Shaping a minibinder against corrinoid adenosyltransferase MMAB

The surface covered by the starting binder is mostly a helix near the C-terminal end of the target, corrinoid adenosyltransferase MMAB, along with the tail that follows it and the edge of a nearby loop. The 74-residue binder meets it with its first two helices. All structures and binding outcomes described here come from computation, not from measurement.

Target sequence: MIFRRLLQIRQLSHFRTYSKKIENEPSPVNESASASSETFSRQGDGGASKIINGDLLPKDSQVFNAIGATEELLSYIGLAREHAHESEQQYTDKLKRIQTIIIDLSTAISKSSVSATISPTYTKELEDWIEEYSKQLPAPEQYIIPGGGVASASLHVARAICRKTERVIVPLVRQGTLDKEAQKYLNRLSDFLFTVSRIAAKHDKRAESIYIPKQDQTIQAQICIYQEKLRILLP

Starting binder: DDDDDEEEDARQRRVARLALKYFRFLLRQAKNARQIDLVFRQFKAFGYEYFRERNRRRFLRKLRRLYRRARARQ

Structure prediction before any mutation:
Amino acid sequence: MIFRRLLQIRQLSHFRTYSKKIENEPSPVNESASASSETFSRQGDGGASKIINGDLLPKDSQVFNAIGATEELLSYIGLAREHAHESEQQYTDKLKRIQTIIIDLSTAISKSSVSATISPTYTKELEDWIEEYSKQLPAPEQYIIPGGGVASASLHVARAICRKTERVIVPLVRQGTLDKEAQKYLNRLSDFLFTVSRIAAKHDKRAESIYIPKQDQTIQAQICIYQEKLRILLP
Amino acid sequence: DDDDDEEEDARQRRVARLALKYFRFLLRQAKNARQIDLVFRQFKAFGYEYFRERNRRRFLRKLRRLYRRARARQ
Repeated sequence: MIFRRLLQIRQLSHFRTYSKKIENEPSPVNESASASSETFSRQGDGGASKIINGDLLPKDSQVFNAIGATEELLSYIGLAREHAHESEQQYTDKLKRIQTIIIDLSTAISKSSVSATISPTYTKELEDWIEEYSKQLPAPEQYIIPGGGVASASLHVARAICRKTERVIVPLVRQGTLDKEAQKYLNRLSDFLFTVSRIAAKHDKRAESIYIPKQDQTIQAQICIYQEKLRILLP
Repeated sequence: DDDDDEEEDARQRRVARLALKYFRFLLRQAKNARQIDLVFRQFKAFGYEYFRERNRRRFLRKLRRLYRRARARQ
């Protein structure tokens, strides 16, 4: 209760408690009950949890799997945001806005209703940001090996989790219990995270590694030789 | 000063011509469309990294023309 009042996120207390439920078993009675201050809740110990609409569901349900995936995504974007802040990246505030939208997505999942809509302007915003950042980059490489510094690497991790989250919500969208705009947003978000991973590597002056299949390694070696001959002629 | 910039531009033009010569050779060595695309992407990236805006634009225009011709033969 008290720890559920963290700032302005009372409706998001499910992040703090990780899946609340109505008890199927006796609640433990302890000395802290008389103090009315708790740092934790015993809701959820029985393997079921309550969603925002009041329904009690098993913790391994598709809804709680999706909530768990959004919490993981939120956390890894937070990690990427901390690395972006440390290297003074320009996209840091955009990651915070994305986190707020993921919180709204988690709320929509908990409501289990398409009437809890996700604004299509959120996807448009990502598309506009991708277009802006793409102007600063050469054409996308066919396959980039994740790396390129800690800021870039953390974005590659967040992208992988974003793609997992999208897969996890597909059943909810197909069943009509989640607005399909949520899937569109996560699909575009993975593109945005990839785009800014390249921005981060460029900003931090870290090389991006490119995967070269074995059958192409001979011509790749020739490319490297000739490009080195060119590079030494330039200051 | 202006002389140093003009000298650097002339150097970049010479390097760009050599780069196009190497690119043309490597396109002939490419065994399939995938390898043509690989050579193209690598030389495009080189142009963005090492050439100034004017020389870059000229280089990339010529690079794209050679690339399209090579892909048409595949």

Residues numbered above 74 belong to the target, and every replacement is in the binder. Each round is compared with the baseline, the best design so far, which at first is the starting binder.

Round 1. What does R34F+Q42L do in the binder's second helix?

Result: Predicted affinity is much lower, and the pair is dropped. In the baseline, R34 forms a salt bridge with the target's D216, while Q42 hydrogen-bonds to Q220 and rests on I223. The variant cannot be placed reliably on the target. Neither hydrophobic side chain could make those polar bonds, but either replacement may be responsible.

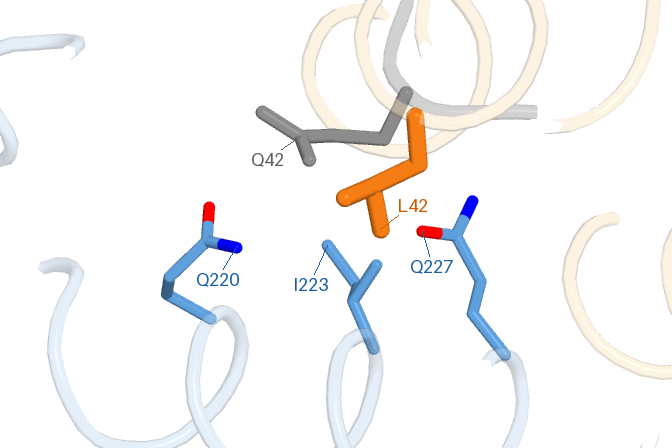
Q42L laid onto the baseline's pose near Q220, I223 and Q227, with the old side chain gray, the new one orange and target residues blue. In every panel, a dashed line is a polar contact in that particular model; a bond that most other predictions lack is treated as absent in the text.

Round 2. How does Q42R fare on its own?

Result: Predicted affinity is about the same, so Q42 stays. Arginine keeps the contacts with the target's Q220 and I223 and supplements a backbone hydrogen bond to Q227 with another bond to that residue. The site appears to accept either long polar side chain.

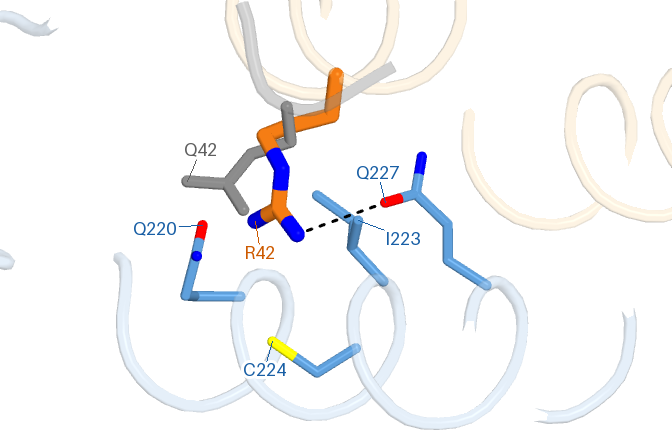
Q42R with the target's Q220, I223, C224 and Q227.

Round 3. What follows from R34K+R41A, both in the second helix?

Result: The pair has lower predicted affinity and is set aside. K34 is still positive but does not keep the salt bridge to D216, and A41 loses arginine's contact with the target's Q142. The binder's Q42 also lets go of Q220, and F43 of Q227. Charge alone seems insufficient to hold the bridge, though the loss cannot be assigned to one replacement.

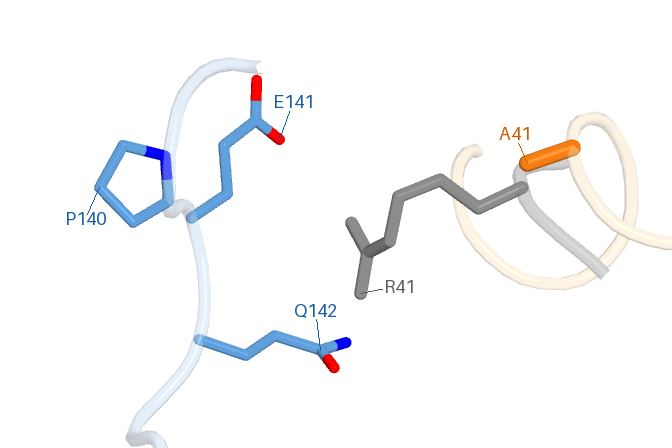
R41A beside the target's P140, E141 and Q142.

Round 4. How does the first helix respond to L18M+F25S?

Result: Predicted affinity hardly moves, and the baseline stands. M18 keeps leucine's contact with the target's L230 and also reaches L233, while S25 gives up most of the ring's contact with Y226. The binder's L38 now meets D216. Gains and losses may cancel, or each may matter little.

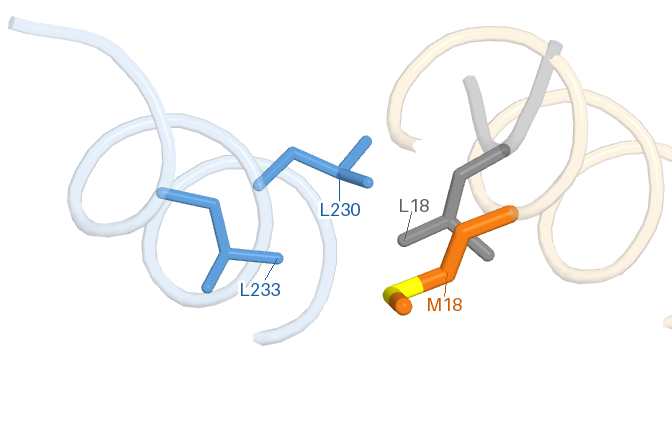
L18M against the target's L230 and L233.

Round 5. What happens with L26Y+F51P?

Result: The variant is discarded, with far lower predicted affinity. L26, in the first helix, ordinarily nestles against the target's Q222, I223 and Y226, whereas F51, in a loop, only grazes L234. No dependable binding arrangement emerges for the variant. Tyrosine may crowd the interface, or proline may distort the binder's backbone.

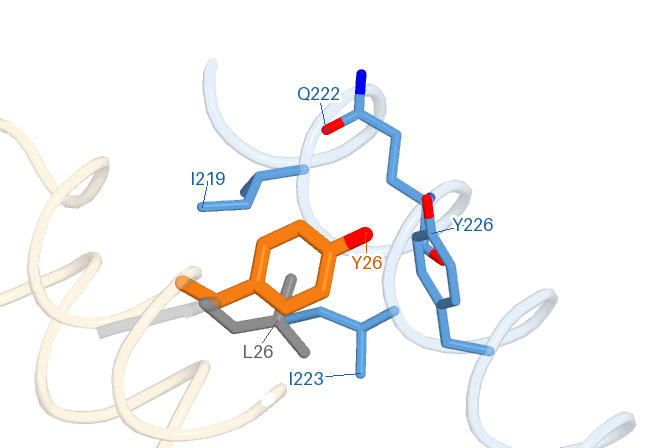
L26Y with the target's I219, Q222, I223 and Y226.

Round 6. What is the effect of E8A+K44Q, in the first and second helices?

Result: There is no real change in predicted affinity, and neither is kept. A8 loses glutamate's contact with the target's P235, and Q44 reaches A139, where lysine had no lasting partner. Both contacts look peripheral.

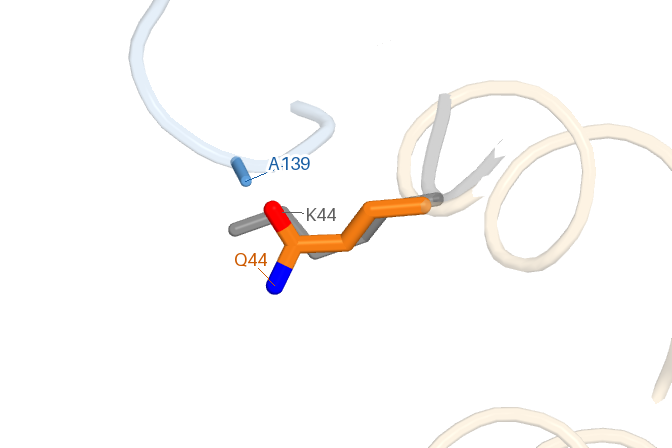
K44Q next to the target's A139.

Round 7. What does A45Y do in the second helix?

Result: Predicted affinity stays level, so the baseline is unchanged. Alanine only brushes the target's E141, whereas tyrosine lies against P138, E141 and I210, and the binder's R41 gains a salt bridge to E141. The contacts do not explain why the extra coverage brings no gain.

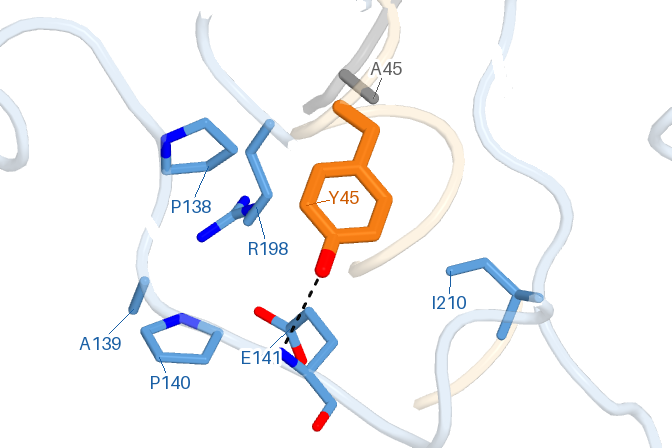
A45Y among the target's P138, A139, P140, E141, R198 and I210.

Round 8. Where does A19G+K44A leave the design?

Result: Predicted affinity is essentially unaltered, and the pair is not adopted. Without its methyl group, position 19 in the first helix nearly loses the target's L230, while A44 makes only glancing contact with A139. Neither original side chain seems essential in this baseline.

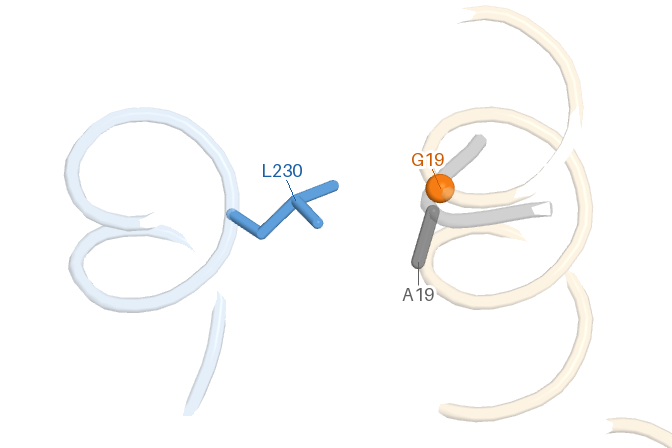
A19G opposite the target's L230.

Round 9. What comes of A45Y+E49V, a turn apart in the second helix?

Result: Predicted affinity is higher, and both replacements enter the baseline. E49 had no stable partner, but V49 packs against the target's K202 and K205, probably along their hydrocarbon stems. Y45 now hydrogen-bonds to the backbone of K202 and R206 and lies on A207 and E208. Elsewhere, the binder's L38 meets I212, K44 meets P138 and Y48 meets Q136. Since A45Y alone was neutral, E49V makes the difference, perhaps by letting the tyrosine settle differently; valine is not tested without it.

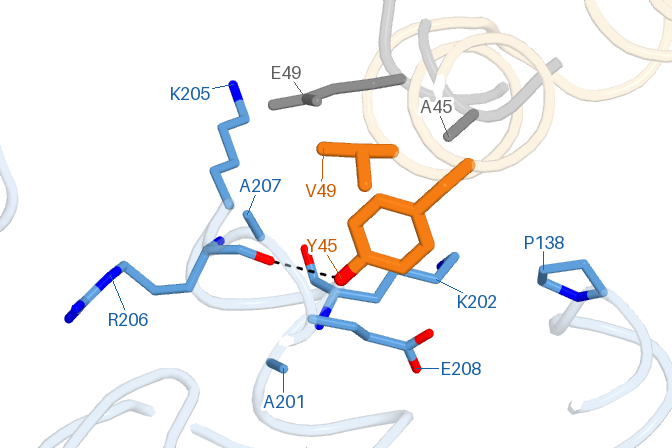
A45Y+E49V with the target's P138, A201, K202, K205, R206, A207 and E208.

Round 10. How does Y22M+L66A compare?

Result: With higher predicted affinity, this variant becomes the baseline. M22, in the first helix, keeps tyrosine's contacts with the target's Y226 and L230 but leaves K229. Position 66, in the third helix, has no sustained target contact before or after. The contacts do not account for the gain, which could reflect methionine's flexible fit or a shift within the binder.

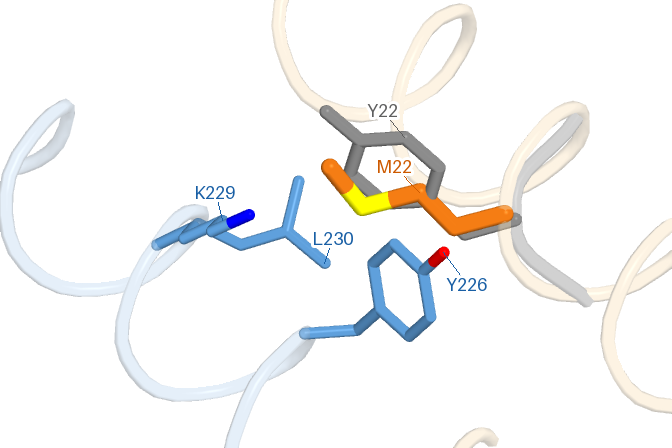
Y22M near the target's Y226, K229 and L230.

Round 11. What do V39E+V49T do to the second helix?

Result: Predicted affinity is far lower, so both valines remain. V39 normally sits on the target's I219 and I223, and V49 on K202 and K205; the variant has no trustworthy modelled position. Burying a charge against isoleucines is a likely cost, although threonine's hydroxyl may also contribute.

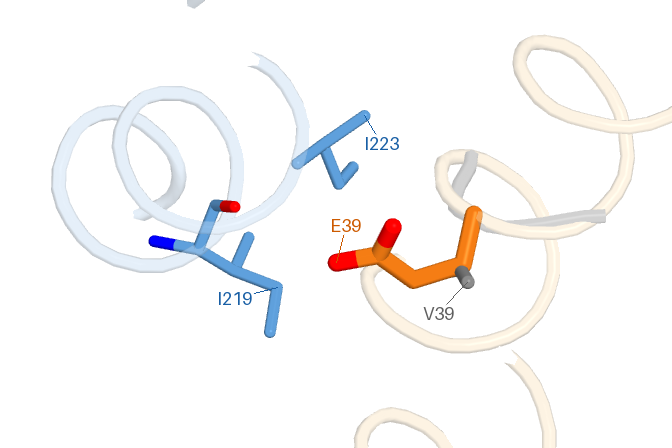
V39E laid onto the baseline's pose beside the target's I219 and I223.

Round 12. What happens when Q35N shortens a second-helix side chain by one carbon?

Result: Much lower predicted affinity rules it out. Q35 hydrogen-bonds to the target's D216 and the backbone of Q215, and leans on I219. Asparagine retains only the I219 contact, and new packing by the binder's R34 against Q215 and D216 does not compensate. The amide is the same, which suggests that reach is what matters.

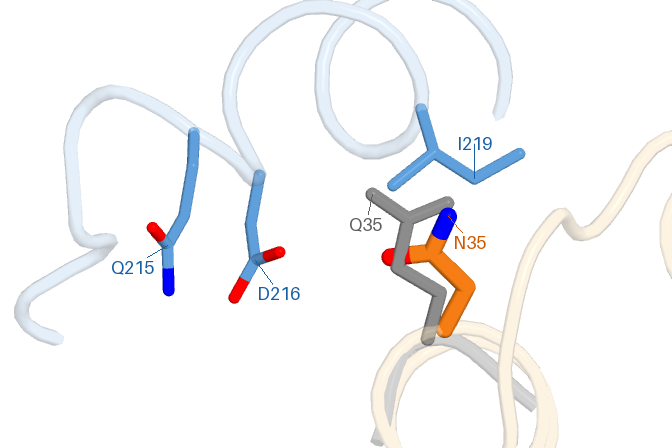
Q35N with the target's Q215, D216 and I219.

Round 13. What is the outcome of Y45A+Y50H?

Result: Predicted affinity comes out much lower, and the baseline keeps both tyrosines. A45 loses the hydrogen bond to the target's R206 backbone, the contacts with A207 and E208, and most of that with P138. H50 holds R231 and L234 but loses K205, and the binder's V49 slips off K202. These neighbors probably work together, though the two replacements cannot be separated.

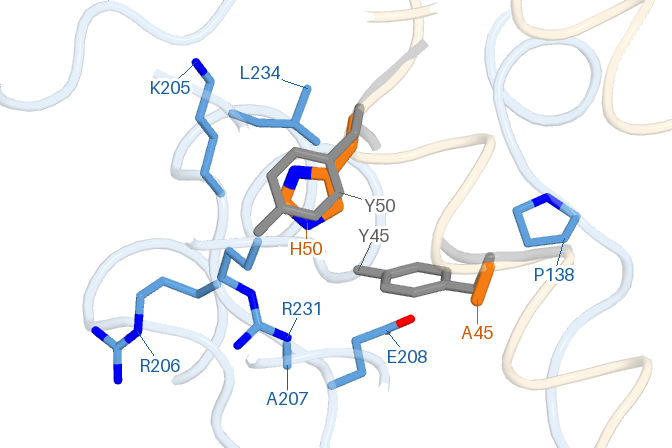
Y45A+Y50H with the target's P138, K205, R206, A207, E208, R231 and L234.

Round 14. What does R41Y do in the second helix?

Result: Predicted affinity is higher, and Y41 is carried forward. R41 formed a salt bridge with the target's E141. Tyrosine instead packs against P138, Q142 and I210 and hydrogen-bonds to R198 and E208. The binder's K44 leaves P138 to take over the E141 bridge, and Q42 reaches I210. A ring tipped with a hydroxyl seems well suited to this mix of nonpolar and charged groups.

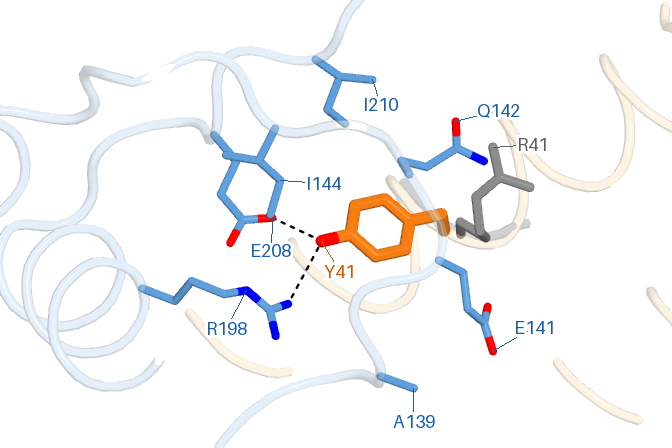
R41Y among the target's A139, E141, Q142, I144, R198, E208 and I210.

Round 15. How does the slightly larger side chain of V39I fare?

Result: Predicted affinity is comparable, so valine stays. Isoleucine covers the same target residues, I219 and I223, while the binder's Q35 loses its bond to the Q215 backbone and L38 loses I223. The extra carbon appears tolerated but may nudge its neighbors.

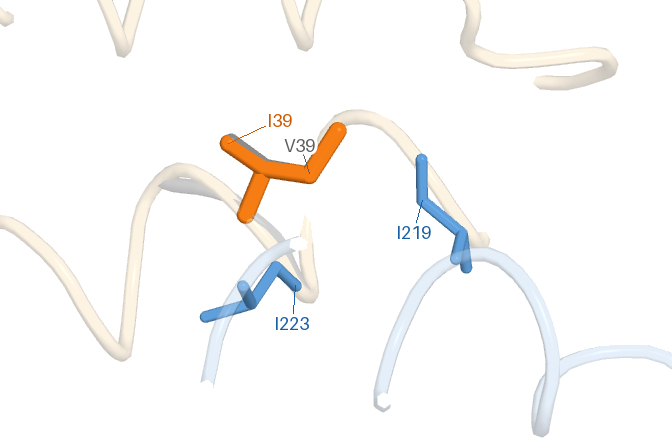
V39I against the target's I219 and I223.

Round 16. What results from L18E+Q35L, in the first and second helices?

Result: This pair is left behind, its predicted affinity far lower. E18 almost loses the target's L230. L35 touches D216 and I219 but cannot make glutamine's hydrogen bonds. The binder's L38 gains I210, while Q42 loses I210 and F43 loses Q227. The missing bonds echo round 12, but a charge beside L230 could also hurt.

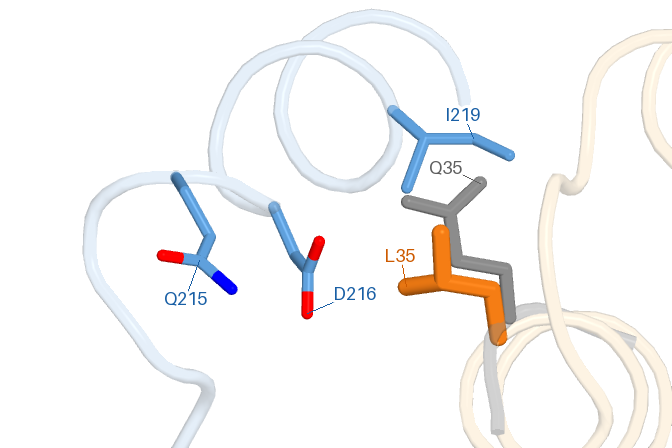
Q35L with the target's Q215, D216 and I219.

The best design overall is that of round 14, carrying Y22M+R41Y+A45Y+E49V+L66A. Its predicted affinity is much higher than the starting binder's, and its interface is modelled with confidence.

Final binder: DDDDDEEEDARQRRVARLALKMFRFLLRQAKNARQIDLVFYQFKYFGYVYFRERNRRRFLRKLRRAYRRARARQ

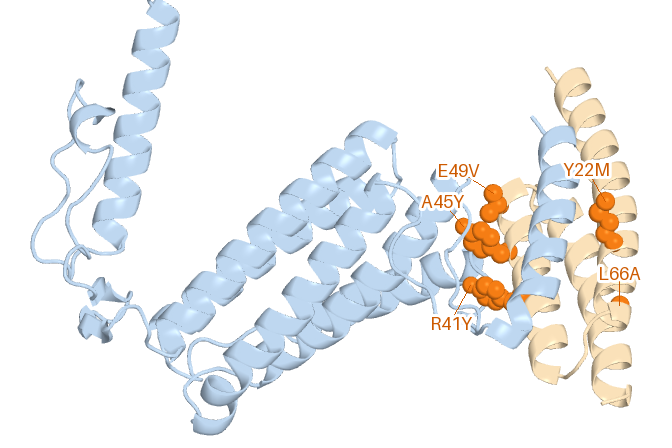
The whole final complex, with the target pale blue, the binder pale orange and side chains that differ from the start as orange spheres.

What does this target want from a binder? The predictions favor hydrophobic cover along its strip of I219, I223, Y226, L230 and L234, supplied by the binder's V15, L18, M22, L26, V39 and F46, with valine or isoleucine acceptable at 39. Beside that strip they favor polar side chains with enough reach: glutamine at 35 for Q215 and D216, glutamine or arginine at 42 for Q220, and probably arginine at 34 for D216. Toward the target's P138 and R198 to I210, they favor tyrosine at 41 and the combination of Y45, V49 and Y50. Positions 8, 19, 25 and 44 looked permissive when tested.

The clearest thing to avoid, by these predictions, is shortening Q35. On the less certain evidence of paired replacements, they also argue against acidic residues at 18 or 39, hydrophobic ones at 34, 35 or 42, smaller side chains at 45 and 50, and tyrosine at 26 with proline at 51.